# Side-chain swaps in an antibody Fv against a PBP domain-containing protein

The target, a PBP domain-containing protein from Verrucomicrobiota: MSTASAAPVLIGNSSLDGVSLSDSDIQAVLLGKNVSLGGKRVVIVVAKASDGQEAFLKSKIGKTGSQFNNHWRKLFMTGGGVAPTQVAAESDVVSVVAATSGAIGIVDDSLVGGLPVVGK

The starting Fv, numbered sequentially along each chain: VH: QVQLQQSGAELVRPGASVTLSCKASGYDFTELVIHWVKQTPVHGLEWIGTIFTWDDEIAYNQKFKGKAILTAGKSSSTAYMELRSLTSEDSAVYYCTGWDFGLAYWGQGTLVTVSA VL: DVVMTQTPLSLPVSLGDQASISCRSSQSLLGSNGTNNLHWYLQKPGQSPNLLIYKASNRASGVPDRFSGSGSGTDFTLKISRVEAEDLGVYFCSQILKRTLTFGGGTKLEIK

Structure prediction before any mutation:
Amino acid sequence: MSTASAAPVLIGNSSLDGVSLSDSDIQAVLLGKNVSLGGKRVVIVVAKASDGQEAFLKSKIGKTGSQFNNHWRKLFMTGGGVAPTQVAAESDVVSVVAATSGAIGIVDDSLVGGLPVVGK
Amino acid sequence: QVQLQQSGAELVRPGASVTLSCKASGYDFTELVIHWVKQTPVHGLEWIGTIFTWDDEIAYNQKFKGKAILTAGKSSSTAYMELRSLTSEDSAVYYCTGWDFGLAYWGQGTLVTVSA
Amino acid sequence: DVVMTQTPLSLPVSLGDQASISCRSSQSLLGSNGTNNLHWYLQKPGQSPNLLIYKASNRASGVPDRFSGSGSGTDFTLKISRVEAEDLGVYFCSQILKRTLTFGGGTKLEIK
């Protein structure tokens, strides 16, 4: 019997139940090109340090965590968005996503619990 | 403790050039957006330009293009501003300010006096 | 160019008073995500400016809760609920749109 592999996934708040993002949608959201999902304003939640998050960002948008942050620093300077919410650990990402309408975050699939997976 | 330490006061003659420096300590220099700002009693605070320290991209106020040249030394955690062809209109206090999300650090200012 | 207009130019107060400072911009500072690109600074006598409020309403780290920012679009207000001696100085608003930073002319908060 096969179990789920340990892999980073994009989770969402329960307000995003039923949302499923293509790779291009994931890119657009993470880079601030799309600011709405399922009629909700997107809130991106990021851990300060996470190997899974680093791998996900590299796979999906071709950026290191540092490059991702620099992308958002420039967007912040042009009025282009709400900076991602930074938390200490992946477990904090789960907590904030669970509590925040329209929030998304990257966590290991073992941490998803009952929250929607909106992208892989 | 985060600090932007600016170079000391300058007394210079018209037509000369001067280079001001702004050294960051206690913070990763490559995570700061560095702005240079001129302050005079007449004009208040005027933005000169911005350097993005991680890729050296620069945005200038059109008024200061050709007057100011911004550079950065990542290994020394120092931003630089050269002011060229100085006139009495360039006498001012010059600040560097380093921005990241939700924060702004300011240097102590450098007084430039242009006198014949 | 975005023009930033502050009123009043001078605001005499007694310690303990409430103070209110206005900043108006010639263009909307509301970004696509509903954030306002308006910031407030205090320059105390003999010092460099220090950030007080960013994105219209967020207090910077270490800023007392007696400071609050409000407003949207073109009209913004900084309020001080109970002025203390350490609050005296010149208050500036600023904006940064399309990598262009501009400042208001300042409001001097001083004792009556």
């Amino acid at each position: 019997m096969s179990t789920a592999s340990a892999a980073p996934v994009l989770i969402g708040n329960s307000s995003l139940d039923g949302v499923s993002l293509s790779d291009s949608d994931i890119q657009a959201v993470l880079l601030g090109k799309n600011v709405s999902l399922g009629g909700k304003r997107v809130v991106i939640v990021v851990a300060k340090a996470s190997d899974g998050q680093e791998a996900f960002l590299k796979s999906k948008i071709g950026k290191t965590g540092s490059q991702f942050n620099n992308h958002w620093r420039k967007l912040f300077m042009t009025g282009g968005g709400v900076a991602p919410t930074q938390v200490a650990a992946e477990s904090d990402v789960v907590s904030v996503v669970a509590a925040t309408s329209g929030a998304i975050g990257i966590v290991d699939d073992s941490l998803v619990g009952g929250l929607p997976v909106v992208g892989k | 403790q985060v600090q932007l330490q600016q170079s000391g006061a300058e007394l210079v003659r018209p037509g000369a050039s001067v280079t001001l420096s702004c050294k960051a300590s206690g913070y990763d220099f490559t995570e700061l957006v560095i702005h240079w700002v001129k302050q005079t009693p007449v004009h208040g605070l005027e933005w000169i330009g911005t350097i993005f320290t991680w890729d050296d991209e620069i945005a200038y106020n059109q008024k200061f293009k050709g007057k100011a040249i911004l550079t950065a030394g990542k290994s020394s955690s120092t931003a630089y501003m050269e002011l060229r062809s100085l006139t009495s209109e360039d006498s001012a206090v010059y600040y560097c300010t380093g921005w990241d999300f939700g924060l702004a650090y300011w240097g102590q200012g450098t007084l430039v006096t242009v006198s014949a | 160019d975005v023009v930033m207009t502050q009123t009043p130019l001078s605001l005499p107060v007694s310690l303990g008073d409430q103070a209110s400072i206005s900043c108006r911009s010639s263009q909307s500072l509301l970004g696509s995500n509903g954030t306002n690109n308006l910031h407030w600074y205090l320059q105390k006598p003999g010092q460099s400016p220090n950030l007080l409020i960013y994105k219209a309403s967020n207090r910077a780290s270490g800023v007392p809760d007696r400071f609050s920012g409000s407003g949207s679009g073109t009209d913004f207000t900084l309020k001080i609920s109970r002025v203390e001696a350490e609050d005296l100085g010149v208050y500036f608003c600023s904006q940064i749109l399309k990598r262009t930073l501009t400042f208001g002319g300042g409001t001097k908060l001083e004792i009556k």

All structures and binding outcomes here were computed predictions, with nothing measured.

## Light S32K/N33Q

In CDR-L1, light S32 had no steady contact, while light N33 lay against target V35 and G81 and hydrogen-bonded through its backbone to R41. The binder bearing S32K/N33Q was predicted to outperform the starting design and became the best design so far.

Light K32 hydrogen-bonded to the backbone of target G32 and G79, and light Q33 to that of V35, V42 and V82. Longer polar side chains probably suited the exposed backbone of these loops, though neither swap was tested alone.

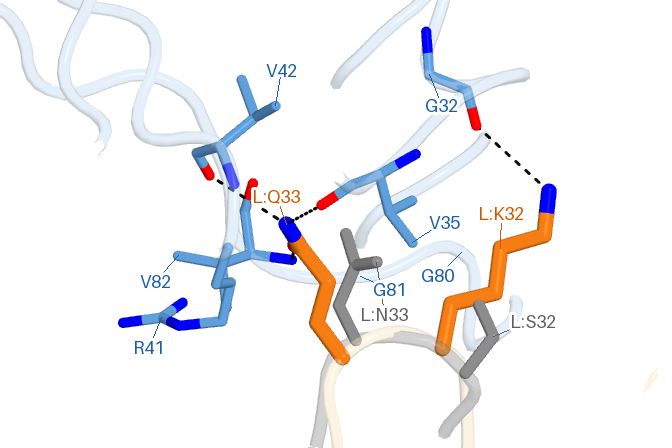
Light S32K/N33Q near target G32, V35, R41, V42 and G80 to V82, with old side chains gray, new ones orange and target residues blue. Only one of the repeated predictions is pictured each time, with dashes for its possible hydrogen bonds; only those that persist from model to model count as bonds in the text.

## Heavy D100F and light K55S

Heavy D100 in CDR-H3 formed a salt bridge with target R73, and light K55 in CDR-L2 rested on target F76 and hydrogen-bonded to its backbone. The predicted outcome of D100F/K55S for target engagement was a large loss.

No reliable complex emerged. Phenylalanine cannot pair charges with arginine and serine has little reach, so either swap could have removed an anchor.

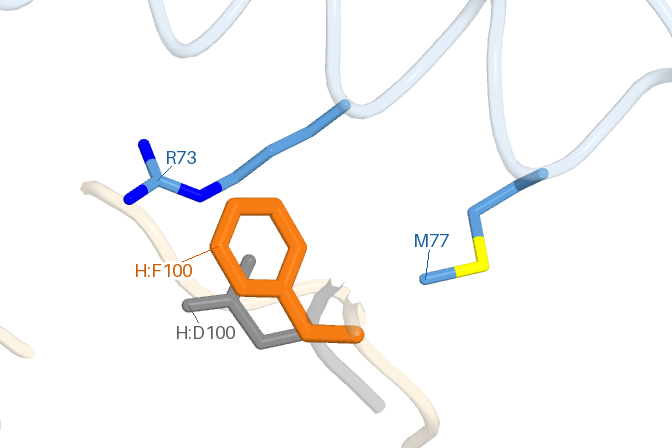
Heavy D100F, laid onto the earlier design's pose, beside target R73 and M77.

## Heavy W99I

Heavy W99 in CDR-H3 lay against target M77. Introduced into the binder, W99I compromised the predicted affinity.

Isoleucine only grazed target F76. Heavy V33 lost target M77 and light Y54 lost F76, despite new hydrogen bonds from CDR-H1. The large ring had probably supported the packing around this hydrophobic pair.

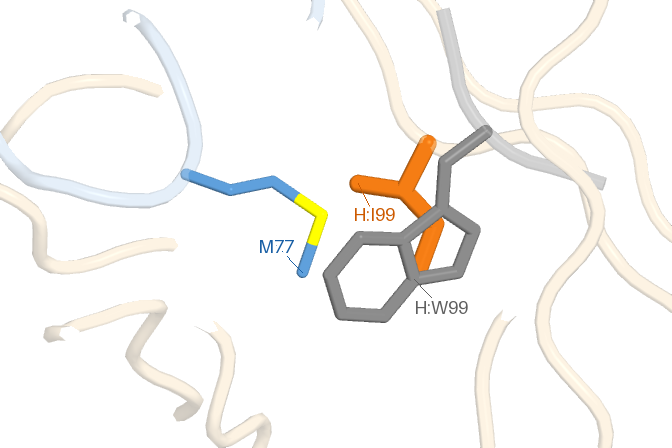
Heavy W99I beside target M77.

## Heavy F101E

Heavy F101 in CDR-H3 nestled among target W72, R73, F76 and A83. The binder bearing F101E was predicted to fall far short of the best design so far.

Glutamate merely brushed target A83, and CDR-L1 lost some hydrogen bonds. Even with R73 nearby, this largely nonpolar site seemed to need a ring more than an acid.

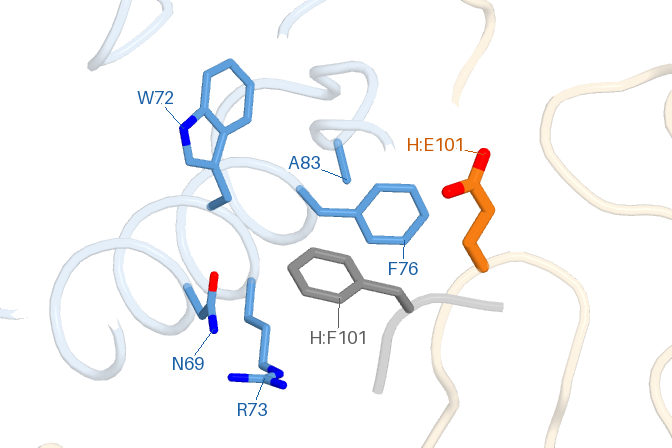
Heavy F101E among target N69, W72, R73, F76 and A83.

## Heavy E31K and light Q33G

Heavy E31 in CDR-H1 met target R73 through packing, a backbone hydrogen bond and a salt bridge. Light Q33 touched target V35, R41, V42 and V82. The computed outcome of E31K/Q33G was an improvement, and both swaps were carried forward.

Heavy K31 kept the packing and backbone bond but put like charges together. Light G33 made little contact, while light K32 gained a hydrogen bond to the backbone of target K33. Glycine may have let the loop settle, but the contacts did not clearly explain the gain.

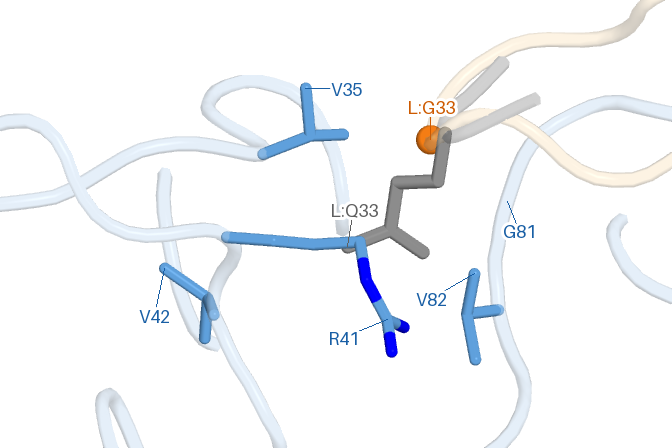
Light Q33G near target V35, R41, V42, G81 and V82.

## Heavy F101P

Heavy F101 still filled the site lined by target W72, R73, F76 and A83. With F101P introduced, the predicted affinity was severely compromised.

Proline touched target R73 and F76 but missed W72 and A83. Like glutamate, it probably could not replace the broad aromatic surface, and it may also have constrained the loop.

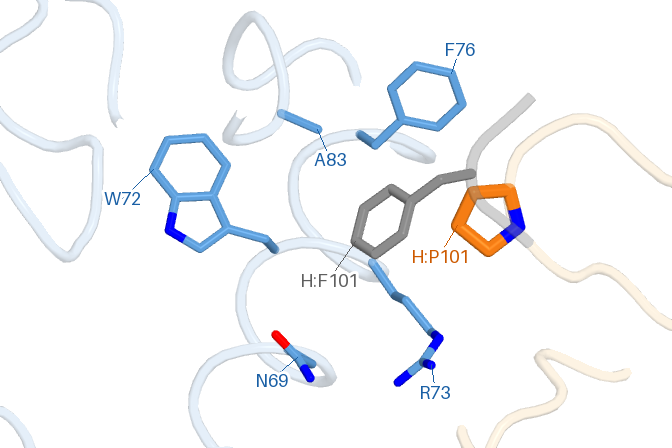
Heavy F101P among target N69, W72, R73, F76 and A83.

## Heavy D100E and light K32E

Heavy D100 paired with target R73, and light K32 lay along target G32, K33, V35, G79 and G80. The variant bearing D100E/K32E performed far worse in prediction than the best design so far.

Heavy E100 kept the salt bridge, whereas light E32 lost the hydrogen bonds and only skimmed target V35 and G79. Light Y54 also left target F76. The loss of lysine, which can donate hydrogen bonds to backbone carbonyls, was the likelier cause, although the swaps were not separated.

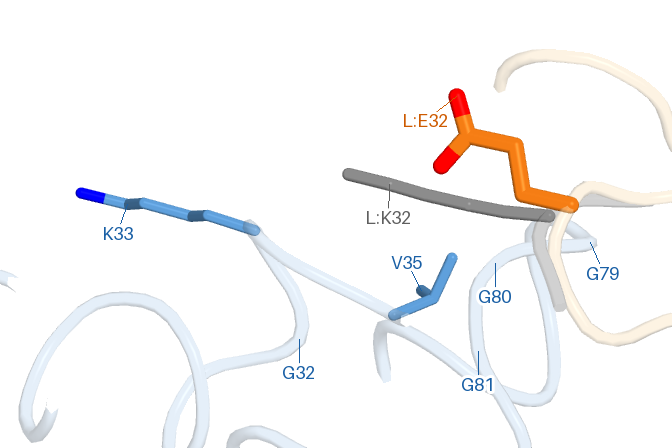
Light K32E near target G32, K33, V35 and G79 to G81.

## Light G31T/N37Q

In CDR-L1, light G31 grazed target G79, and light N37 grazed F76 and G79. For target engagement, the modelled outcome of G31T/N37Q was a loss.

Both new residues pressed against target G79, and light Q37 hydrogen-bonded to the backbone of F76. However, light K32 lost its contacts with target G32, G79 and G80. The added bulk apparently displaced a more useful neighbor.

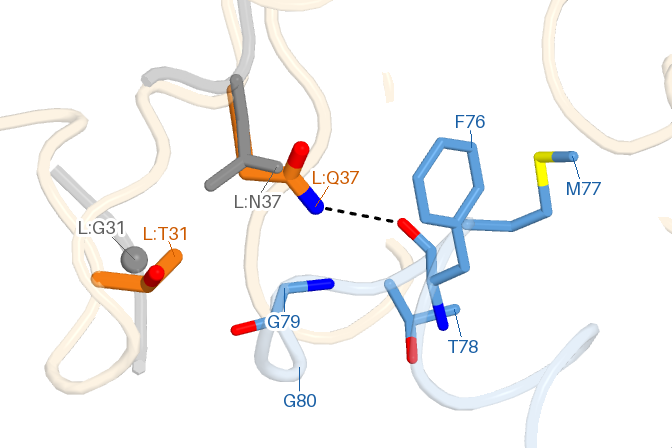
Light G31T/N37Q beside target F76 to G80.

## Heavy F52Q

Heavy F52 in CDR-H2 leaned on target K74. Introducing F52Q sharply lowered the predicted affinity.

Glutamine hardly reached that lysine, and heavy W54 and D55 lost their hold on it too. The phenyl ring may have positioned the lysine for its other partners.

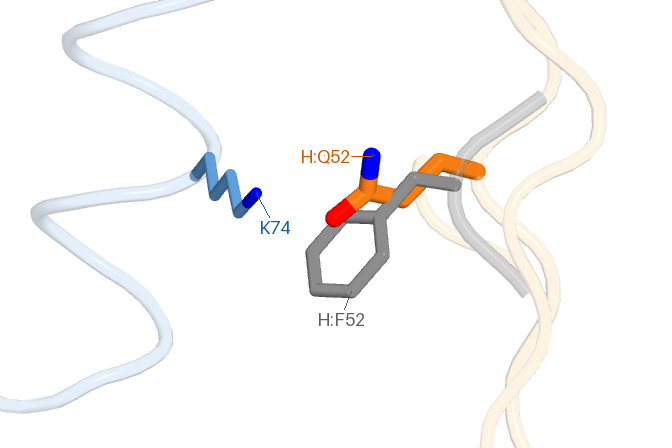
Heavy F52Q beside target K74.

## Heavy L103R

Heavy L103 in CDR-H3 had no lasting contact with the target. The binder bearing L103R was predicted to outperform the best design so far and took its place.

Arginine made no steady contact either, but heavy H35 now reached target M77 and heavy W99 reached F76. The benefit was presumably indirect, perhaps through a shift in loop shape.

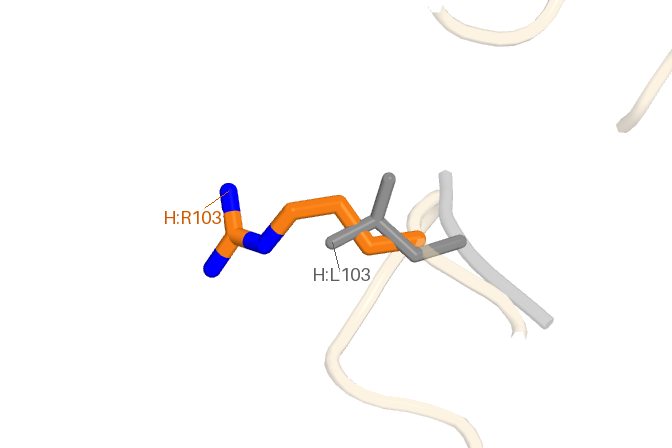
Heavy L103R, with no target residue close enough to be drawn.

## Heavy W54E and light I96W

Heavy W54 in CDR-H2 covered target N70, R73 and K74, and light I96 in CDR-L3 touched target M77. The predicted result of W54E/I96W was a large loss of engagement.

Light W96 still touched target M77. Heavy E54 stayed on target N70 and hydrogen-bonded to S66, but left R73 and K74. Uncovering those long side chains was a plausible cause, though crowding by light W96 could not be excluded.

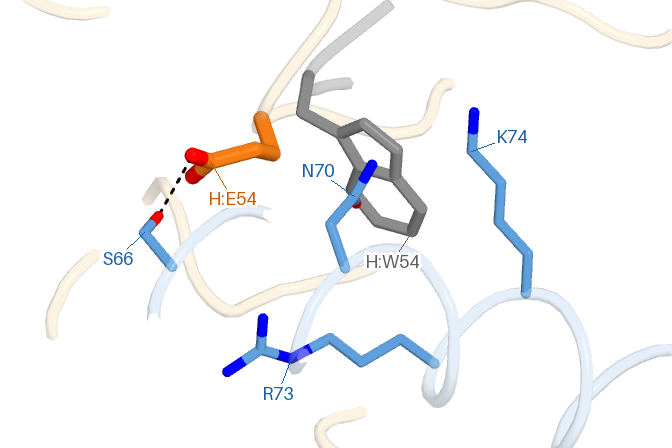
Heavy W54E near target S66, N70, R73 and K74.

## Heavy F52S/F101Y

Heavy F52 supported target K74, while heavy F101 sat against target W72, R73, F76 and A83. Introduced together, F52S/F101Y greatly compromised the computed affinity.

The model found no convincing binding arrangement. Serine removed a ring that had already looked important, so this variant could not show whether tyrosine alone was tolerated at heavy 101.

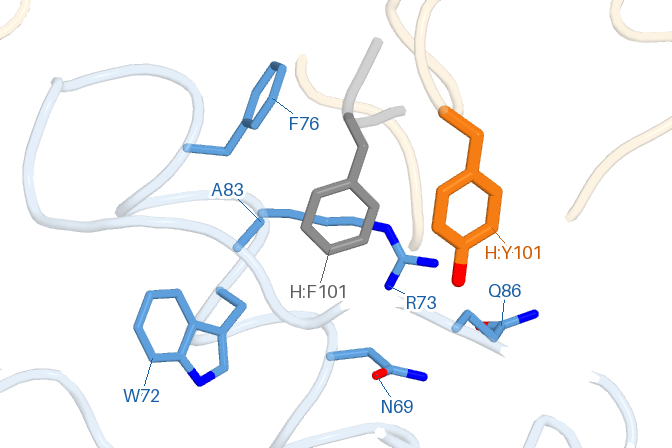
Heavy F101Y, laid onto the earlier design's pose, among target N69, W72, R73, F76, A83 and Q86.

## Heavy D55W

Heavy D55 in CDR-H2 formed a salt bridge with target K74. The binder bearing D55W was predicted to perform far below the best design so far.

Its placement on the target became uncertain. Losing the charge pair, adding bulk, or both could have been responsible.

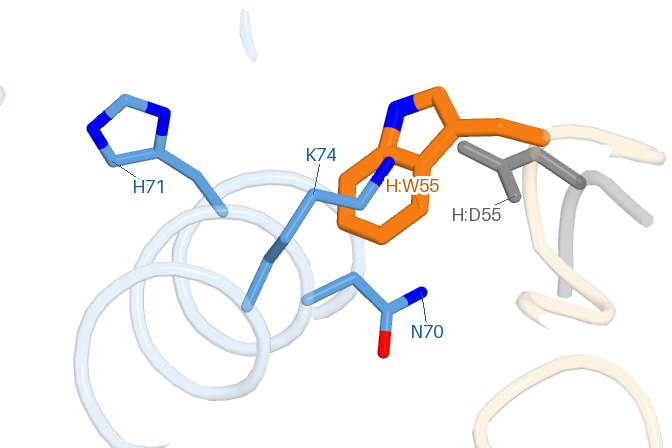
Heavy D55W, laid onto the earlier design's pose, near target N70, H71 and K74.

## Heavy W54H

Heavy W54 spanned target N70, R73 and K74. The expected outcome of W54H for engagement was a loss.

Histidine retained only target N70. As with glutamate here, a smaller side chain seemed unable to cover both basic residues.

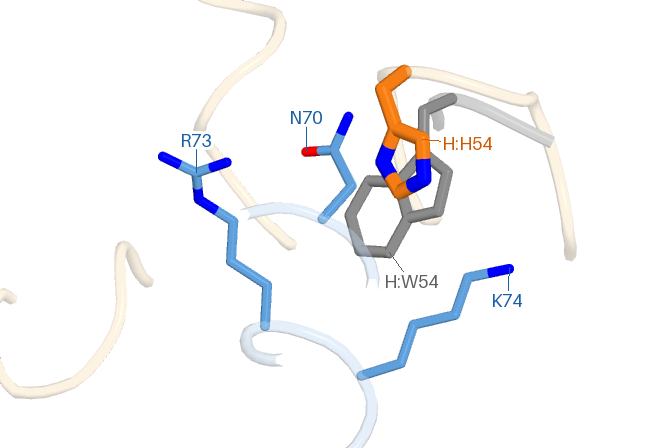
Heavy W54H beside target N70, R73 and K74.

## Heavy W99F and light Y54N

Heavy W99 contacted target F76 and M77, and light Y54, in the framework, lay against F76. Once introduced, W99F/Y54N reduced the predicted affinity.

Heavy F99 kept only target M77, and light N54 scarcely met F76. Both swaps thinned the aromatic packing around F76, which probably explained their joint cost.

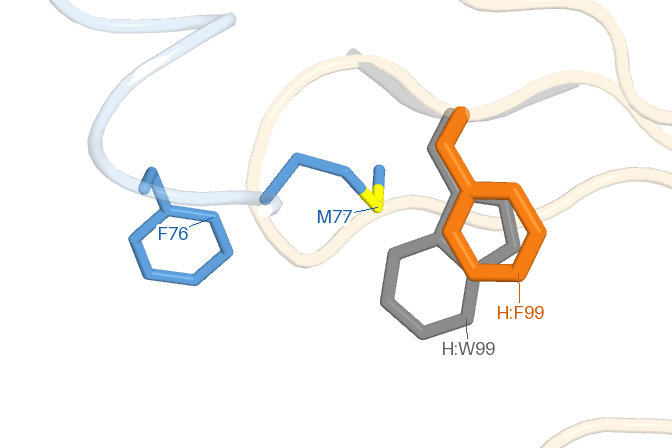
Heavy W99F beside target F76 and M77.

## The overall best design

The best design combined heavy E31K/L103R with light S32K/N33G. It had a confidently modelled interface and was predicted to bind far better than the starting Fv.

Its sequence: VH: QVQLQQSGAELVRPGASVTLSCKASGYDFTKLVIHWVKQTPVHGLEWIGTIFTWDDEIAYNQKFKGKAILTAGKSSSTAYMELRSLTSEDSAVYYCTGWDFGRAYWGQGTLVTVSA VL: DVVMTQTPLSLPVSLGDQASISCRSSQSLLGKGGTNNLHWYLQKPGQSPNLLIYKASNRASGVPDRFSGSGSGTDFTLKISRVEAEDLGVYFCSQILKRTLTFGGGTKLEIK

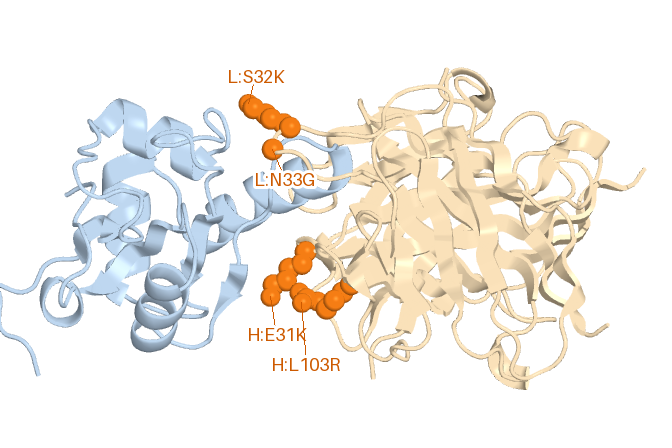
The whole final complex, with the target pale blue, the binder pale orange and side chains that differ from the start as orange spheres.

## What this target wants

The predictions favored aromatic cover over the target's helical stretch from N70 to M77: heavy F101 against W72, R73, F76 and A83, heavy W99 against F76 and M77, and heavy F52 and W54 along K74. Light Y54 and K55 added contact with target F76, while heavy V33, heavy H35 and light I96 surrounded M77.

Acids at heavy 55, 57 and 100 paired with target K74 and R73, although the salt bridge from heavy 31 appeared dispensable. At the target's loops, the favored designs had lysine at light 32 to bond with exposed backbone, and glycine beside it. Arginine at heavy 103 helped without direct contact.

The predictions argued against shrinking the aromatic residues or making them polar, replacing the acids at heavy 55 or 100 with bulky rings, and reversing the charge of light K32 or crowding it, though several of these lessons rested on paired swaps.